# Side-chain edits to a minibinder against restriction endonuclease subunit S

A helical surface that mixes hydrophobic side chains with charged and polar ones poses a chemical problem: a binder must cover the former without cutting the latter off from water or hydrogen-bond partners. The site examined here, on restriction endonuclease subunit S from Actinomycetes, was such a surface.

Target sequence, possibly a single domain of the protein: MPCIHYGQIYTKYGLFASKSYTFIDSECASKQRFAHKNDIVMAVTSENIEDVCKCVAWFGEEDAAVSGHSAIIRHNQNAKYLVYYFHSSMFFLQKKKLAHGTKVIEVTPSDLLDVKIPVPPLEVQRQIVQILDRFDALCNDLTQGLPAEIEARRKQYEYYRDQLLTFKRA

Starting binder, 66 residues with two helices facing the target: SLEEKMALLKKLQEFLDKAEEDFQRKLKELKENGASKEEQKKLVREFYKALDDEMPEFVKEWAKAN

All structures and outcomes below were computed, and binding was never measured. Each round modified the best design up to that point, called the parent. Residues numbered up to 66 belong to the binder, and all higher numbers to the target.

## Round 1: L2A/L9Y

In the binder's first helix, Leu2 rested on target Pro121, and Leu9 on Gln127, Ile128 and Ile131. L2A/L9Y gave a predicted loss and was discarded. Ala2 made no lasting contact, while Tyr9 kept the leucine's partners and added Val124. The missing proline contact or a hydroxyl among hydrophobic neighbours could have been responsible.

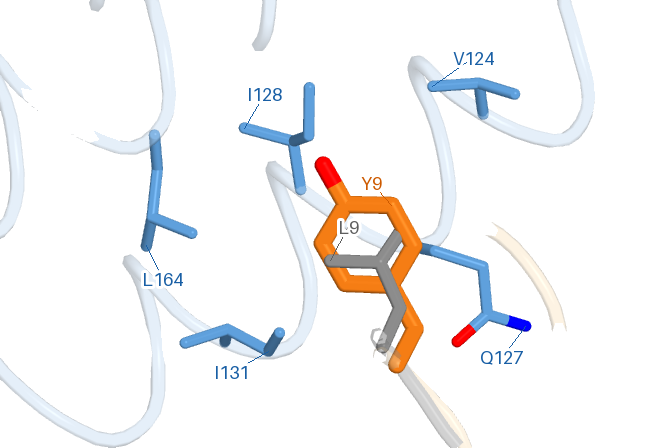
L9Y beside target Val124, Gln127, Ile128, Ile131 and Leu164, with the old side chain gray, the new one orange and target residues blue. Only one of the repeated predictions is pictured each time, with dashes for its possible hydrogen bonds; the discussion ignores those that don't recur across predictions.

## Round 2: M6Y/W62L

Binder Met6 touched target Glu123, Val124 and Gln127, while Trp62 covered Ile128, Leu164 and Phe167 and hydrogen-bonded to the Gln163 backbone. The prediction for M6Y/W62L was essentially unchanged, and the parent stayed. Tyr6 did not reach Val124, and Leu62 only grazed Leu164. New contacts from binder Leu2 and Lys5 near the target's C-terminus may have compensated.

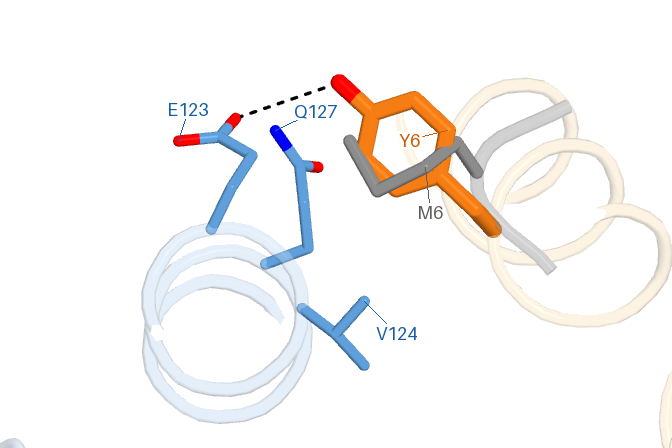
M6Y with target Glu123, Val124 and Gln127.

## Round 3: E20T

Binder Glu20 formed a salt bridge with target Arg134 and lay against Leu138. E20T brought neither a predicted gain nor a loss and was not kept. Threonine hydrogen-bonded to Arg134 and still met Leu138, suggesting that a charge was unnecessary here.

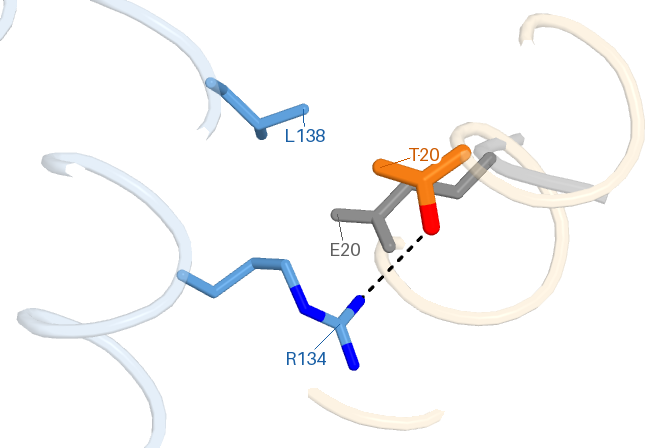
E20T with target Arg134 and Leu138.

## Round 4: K41R

Lys41, in the binder's second helix, leaned on target Leu146. K41R left the prediction about level, so lysine remained. Arginine made the same contact, as might be expected of another long, positively charged side chain.

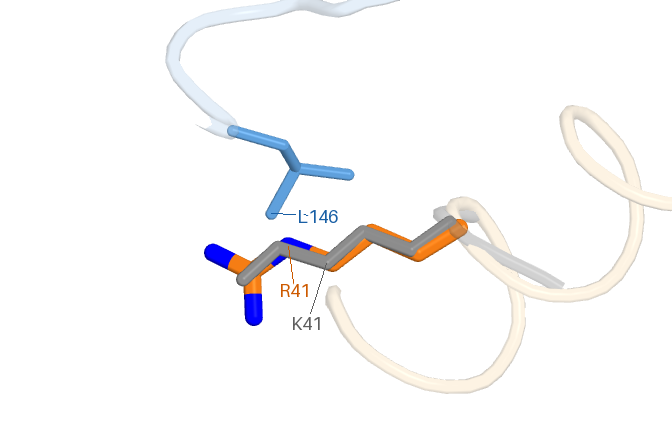
K41R beside target Leu146.

## Round 5: L16A/M55F

Binder Leu16 lay against target Arg134 and Phe135, and Met55 spanned Phe135 and Tyr160. A predicted loss followed L16A/M55F, and the pair was dropped. Ala16 retained only a backbone hydrogen bond to Arg134, Phe55 touched only Tyr160, and binder Gln13 lost its hydrogen bonding to Arg134. Uncovering Phe135 was a plausible cause, and both edited positions had lost that contact.

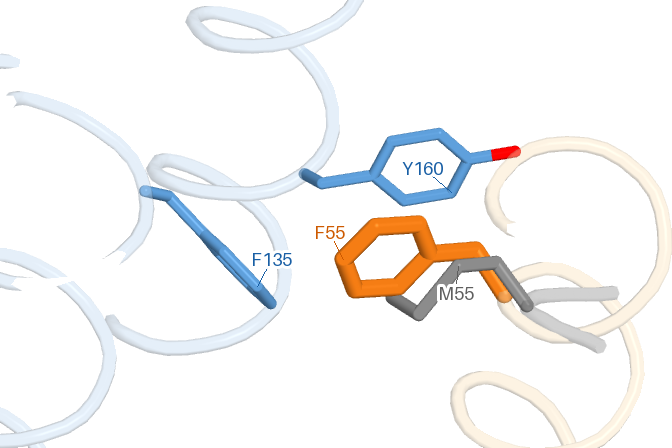
M55F with target Phe135 and Tyr160.

## Round 6: D17Y/K41W

D17Y/K41W replaced binder Asp17, a salt-bridge partner of target Arg134, and Lys41, which touched Leu146. The predicted result matched the parent, which was retained. Tyr17 merely brushed Arg134, whereas Trp41 spread over Leu142, Gln144, Gly145 and Glu149, hydrogen-bonding to the last. Binder Glu20 and Phe23 meanwhile left Leu138 and Leu142, respectively, so new and lost contacts may have cancelled.

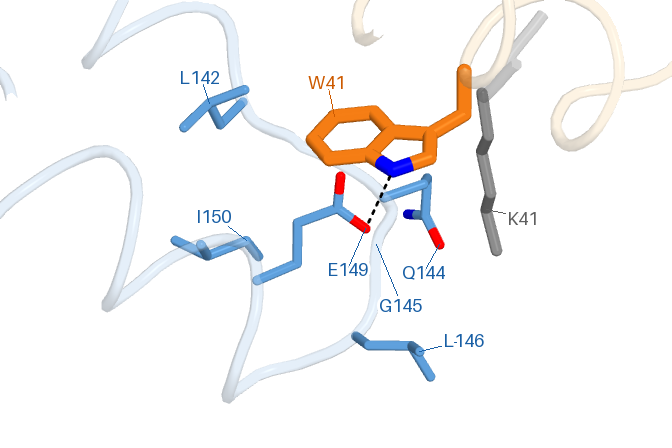
K41W with target Leu142, Gln144, Gly145, Leu146 and Glu149.

## Round 7: Y48F/V59L

Binder Tyr48 sat against target Leu142, Thr143 and Arg153 and hydrogen-bonded to the Leu138 backbone, while Val59 touched Gln163. Y48F/V59L produced a large predicted gain and became the parent.

Phe48 kept the ring's contacts and exchanged the hydrogen bond for packing against Leu138. The longer Leu59 reached Tyr160 as well as Gln163. Elsewhere, binder Leu51 met Phe135 and Trp62 bonded to the Leu164 backbone, although Asp52 lost its hydrogen bond to Gln156. The second helix probably achieved a closer hydrophobic fit, but the share of each edit was unresolved.

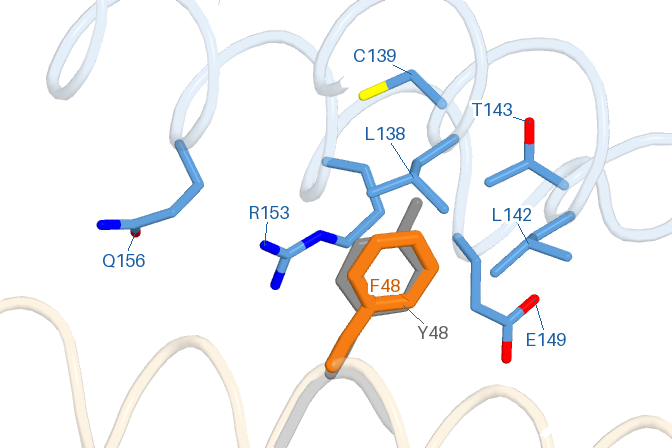
Y48F among target residues including Leu138, Leu142, Thr143 and Arg153.

## Round 8: L9F

Binder Leu9 contacted target Gln127, Ile128 and Ile131. L9F yielded a predicted gain and was carried forward. The ring lay on Val124, Gln127 and Ile128, while binder Leu2 left Pro121 and Gln13 stopped hydrogen-bonding to Gln127 and Gln130. A larger nonpolar side chain apparently suited this patch enough to outweigh those lost contacts. Tyrosine had also reached Val124 in round 1, but carried a hydroxyl and came with a second edit.

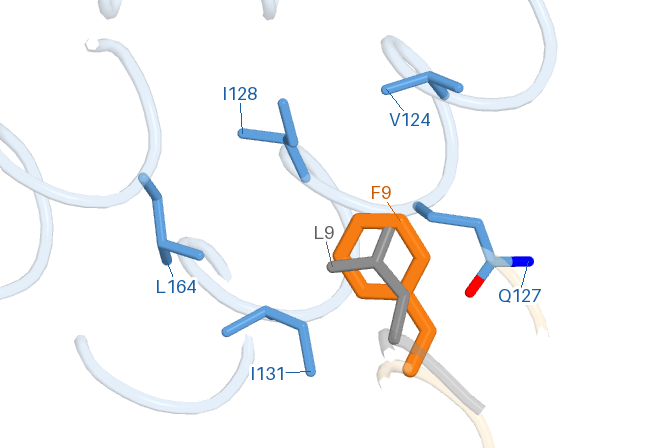
L9F with target Val124, Gln127, Ile128, Ile131 and Leu164.

## Round 9: L12I/L16F

Binder Leu12 touched target Ile131, and Leu16 lay on Arg134 and Phe135, with a backbone hydrogen bond to the arginine. L12I/L16F was set aside after a predicted loss. Ile12 still met Ile131, and Phe16 added Leu138 but lost the hydrogen bond. The bulkier ring may have disturbed the spacing of the helices, or the β-branched isoleucine may have suited its helix less well.

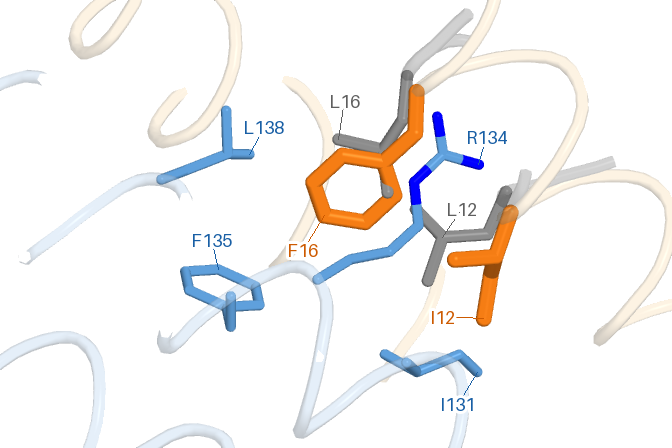
L12I/L16F with target Ile131, Arg134, Phe135 and Leu138.

## Round 10: E20N/R45T

Binder Glu20 paired with target Arg134 and touched Leu138, while binder Arg45 formed a salt bridge with Glu149. E20N/R45T caused a large predicted loss and was rejected. The binder could no longer be placed reliably, leaving its contacts unknown. Since position 20 had tolerated threonine in an earlier parent, loss of that charge alone seemed an insufficient explanation. Removing Arg45, breaking both bridges or introducing asparagine could each have mattered.

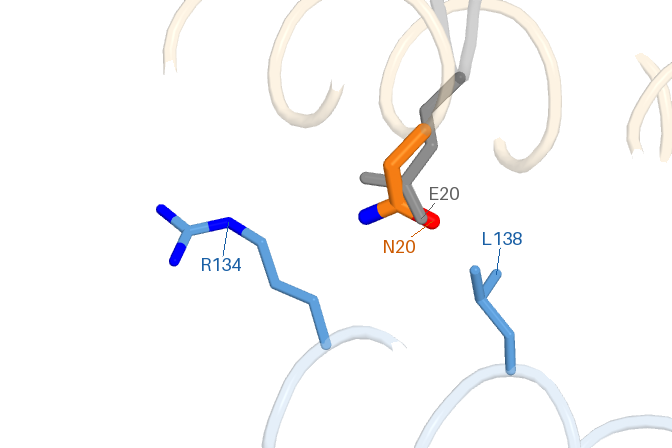
E20N with target Arg134 and Leu138.

## Round 11: K5W/L16Y

Binder Lys5 just skimmed target Val124, and Leu16 sat on Arg134 and Phe135. With K5W/L16Y the predicted loss was large, and the parent stood. Trp5 settled on Val124 and Tyr16 added Leu138, but binder Leu51 lost Phe135, and Trp62 lost Ile128 and Leu164. One or both rings may have made local contacts at the expense of the second helix's fit.

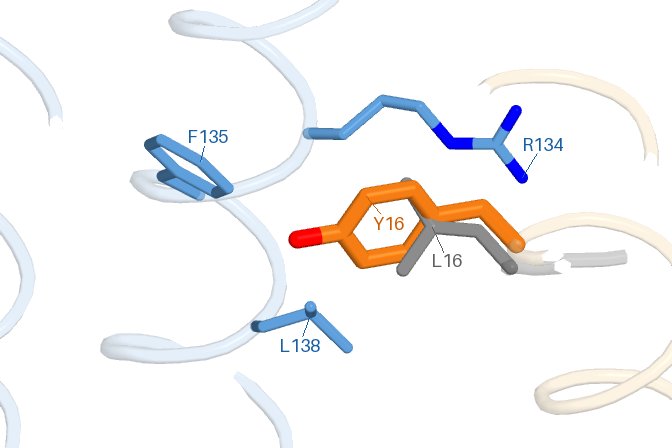
L16Y with target Arg134, Phe135 and Leu138.

## Round 12: D17N

D17N removed the charge of binder Asp17, which formed a salt bridge with target Arg134. Little changed in the prediction, and aspartate was kept. Asparagine hydrogen-bonded to the same arginine, which appeared to be an adequate substitute.

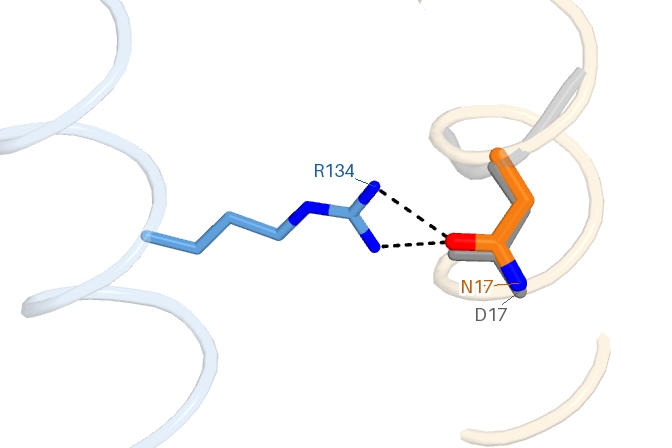
D17N beside target Arg134.

## Round 13: K41R/N66Q

Binder Lys41 touched target Leu146, and the terminal Asn66 rested on Phe167. K41R/N66Q was predicted to be neutral and was not adopted. Arg41 kept Leu146, and Gln66 reached Lys168 in addition to Phe167. Binder Trp62 lost its hydrogen bond to the Leu164 backbone, possibly offsetting the extra reach.

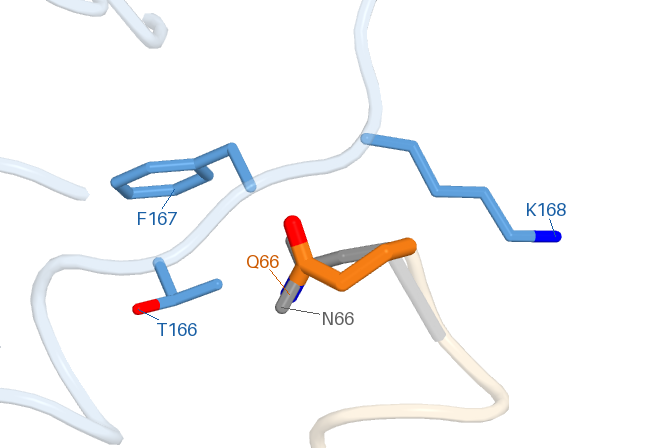
N66Q with target Thr166, Phe167 and Lys168.

## Round 14: F9Y/M55Q

Binder Phe9 covered target Val124, Gln127 and Ile128, and Met55 lay against Phe135 and Tyr160. F9Y/M55Q led to a large predicted loss and went no further. No dependable arrangement of the complex emerged. Both edits put polar groups at largely hydrophobic contacts, where shedding water would probably be costly, but their effects could not be separated.

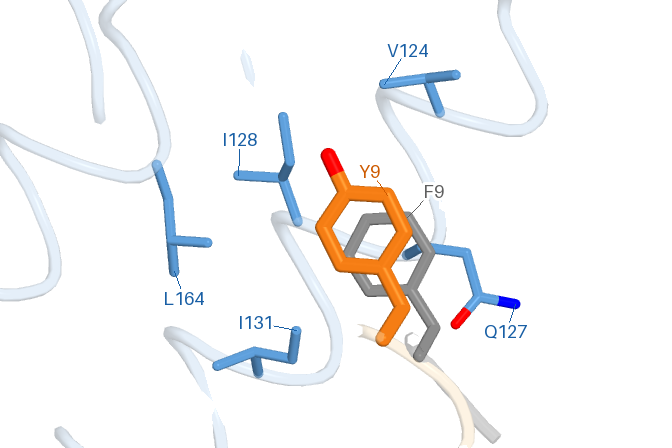
F9Y with target Val124, Gln127, Ile128, Ile131 and Leu164.

## Round 15: D17W

D17W placed an indole where binder Asp17 had paired with target Arg134. The result was a predicted loss, leaving the parent in place. Trp17 found no stable partner, binder Gln13 lost a hydrogen bond to Arg134, and Leu16 disengaged from that arginine. The asparagine and tyrosine variants had given up the salt bridge without evident cost, so this wider disturbance was the likelier cause.

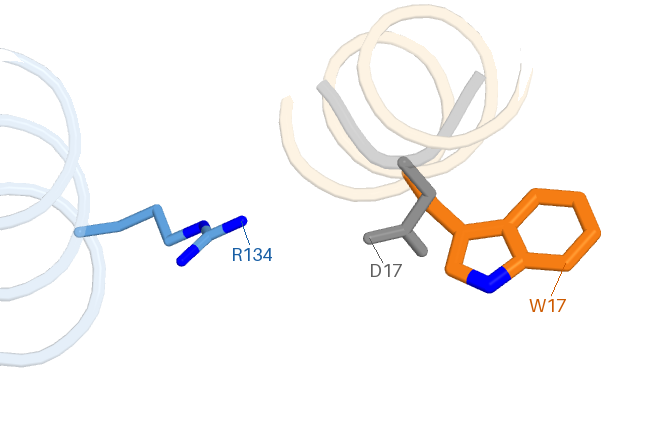
D17W beside target Arg134.

## Round 16: F9L/F23E

Binder Phe9 lay on target Val124, Gln127 and Ile128, and Phe23 on Leu142. F9L/F23E showed a predicted loss and was discarded. Leu9 resumed its original contacts, Glu23 held none consistently, and binder Glu20, Lys41 and Val44 lost Leu138, Leu146 and Leu142, respectively. Reversing round 8 probably contributed, and a carboxylate may also have been a poor match for this run of leucines.

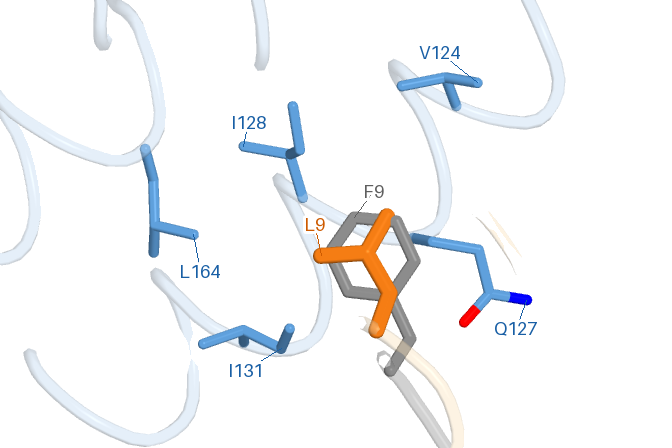
F9L with target Val124, Gln127, Ile128, Ile131 and Leu164.

## Round 17: L16R

L16R changed only binder Leu16, the neighbour of target Arg134 and Phe135. A large predicted loss resulted, and leucine stayed. The modelled placement was too uncertain to assign contacts. A long, positive side chain next to an arginine and a hydrophobic ring plausibly combined repulsion with poor packing.

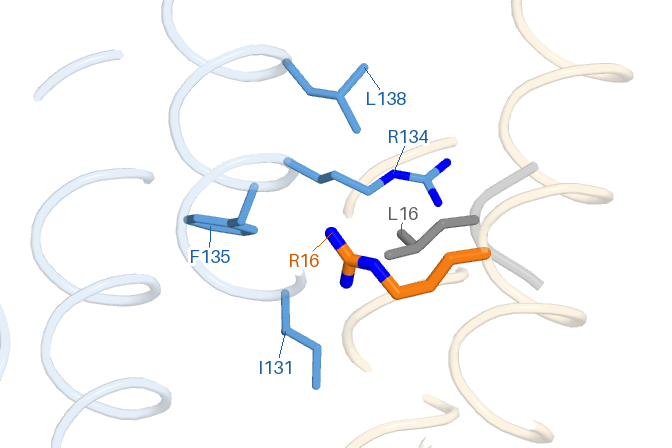
L16R with target Ile131, Arg134, Phe135 and Leu138.

## Round 18: D52S

Binder Asp52 formed a salt bridge with target Arg153 and a hydrogen bond with Tyr160. D52S made no appreciable difference to the prediction and was not retained. Serine only lightly contacted Gln156 and Tyr160. New packing of binder Arg45 against Glu149, Phe48 against Cys139 and Leu51 against Tyr160 may have made up for the polar contacts.

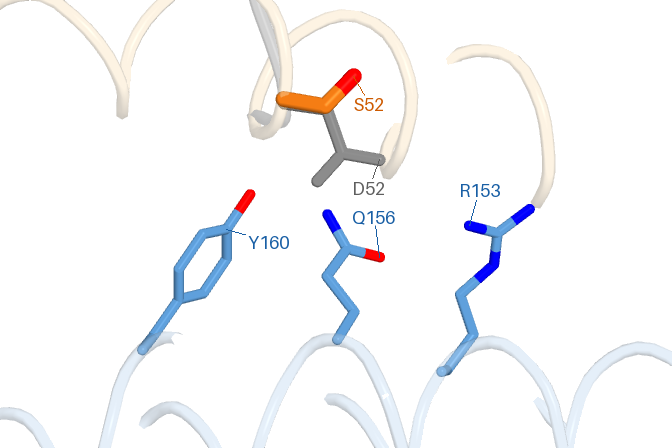
D52S with target Arg153, Gln156 and Tyr160.

## Round 19: K5I/N66Q

Binder Lys5 scarcely reached target Val124, and Asn66 lay on Phe167. K5I/N66Q delivered a predicted gain, and both edits were kept. Ile5 nestled against Val124, while Gln66 retained Phe167 and hydrogen-bonded to the Thr166 backbone. Binder Trp62 gained Val124, and Phe9 traded that valine for Leu164. The neutral result with N66Q in round 13 hinted that the hydrophobic Ile5 mattered, although K5I was never tested alone.

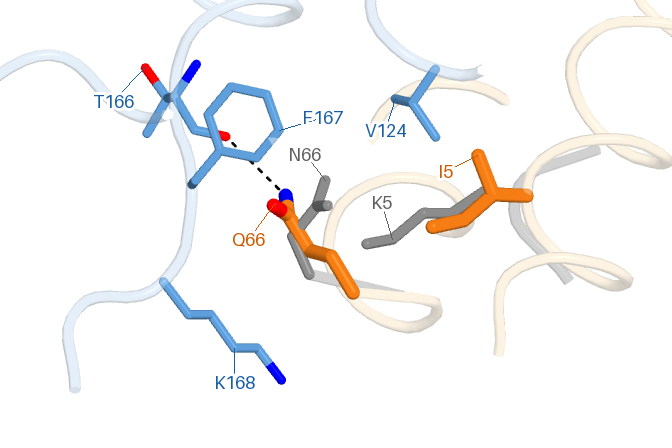
K5I/N66Q with target Val124, Thr166, Phe167 and Lys168.

## The final design and what the predictions favored

The best design came from round 19 and carried K5I/L9F/Y48F/V59L/N66Q. It represented a large predicted gain over the start, with a confidently modelled interface.

Final sequence: SLEEIMALFKKLQEFLDKAEEDFQRKLKELKENGASKEEQKKLVREFFKALDDEMPEFLKEWAKAQ

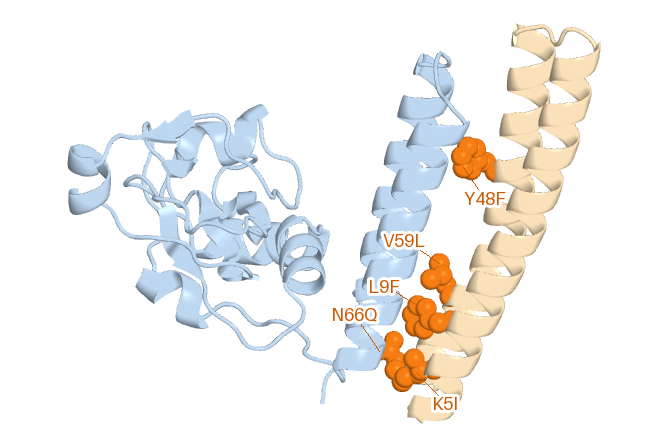
The final complex, with the target pale blue, the binder pale orange and side chains that differ from the start as orange spheres.

The predictions favored a continuous hydrophobic face built from both binder helices. At one end, binder Ile5, Phe9 and Trp62 together covered target Val124, Ile128 and Leu164. In the middle, binder Leu16, Leu51 and Met55 surrounded target Phe135, with Leu59 reaching Tyr160. At the other end, binder Phe23, Val44, Phe47 and Phe48 gathered around target Leu142. The preferred choices were phenylalanine at 9, phenylalanine at 48 together with leucine at 59, and isoleucine at 5 together with glutamine at 66. Position 16 appeared to need a medium-sized aliphatic side chain: every design that replaced its leucine fared worse, although only arginine was tested alone.

Polar positions were more permissive. Target Arg134 accepted a small, neutral hydrogen-bonding partner at binder position 17 or 20 (asparagine and threonine, respectively), position 52 accepted serine, and designs altered at 41 changed little. The predictions argued against arginine at 16 and tryptophan at 17. On the weaker evidence of paired edits, they also disfavored polar groups at 9, 23 and 55, and removing the salt bridges at 20 and 45 together. Overall, they favored nonpolar side chains sized to extend the packing without dislodging the hydrophobic contacts around them.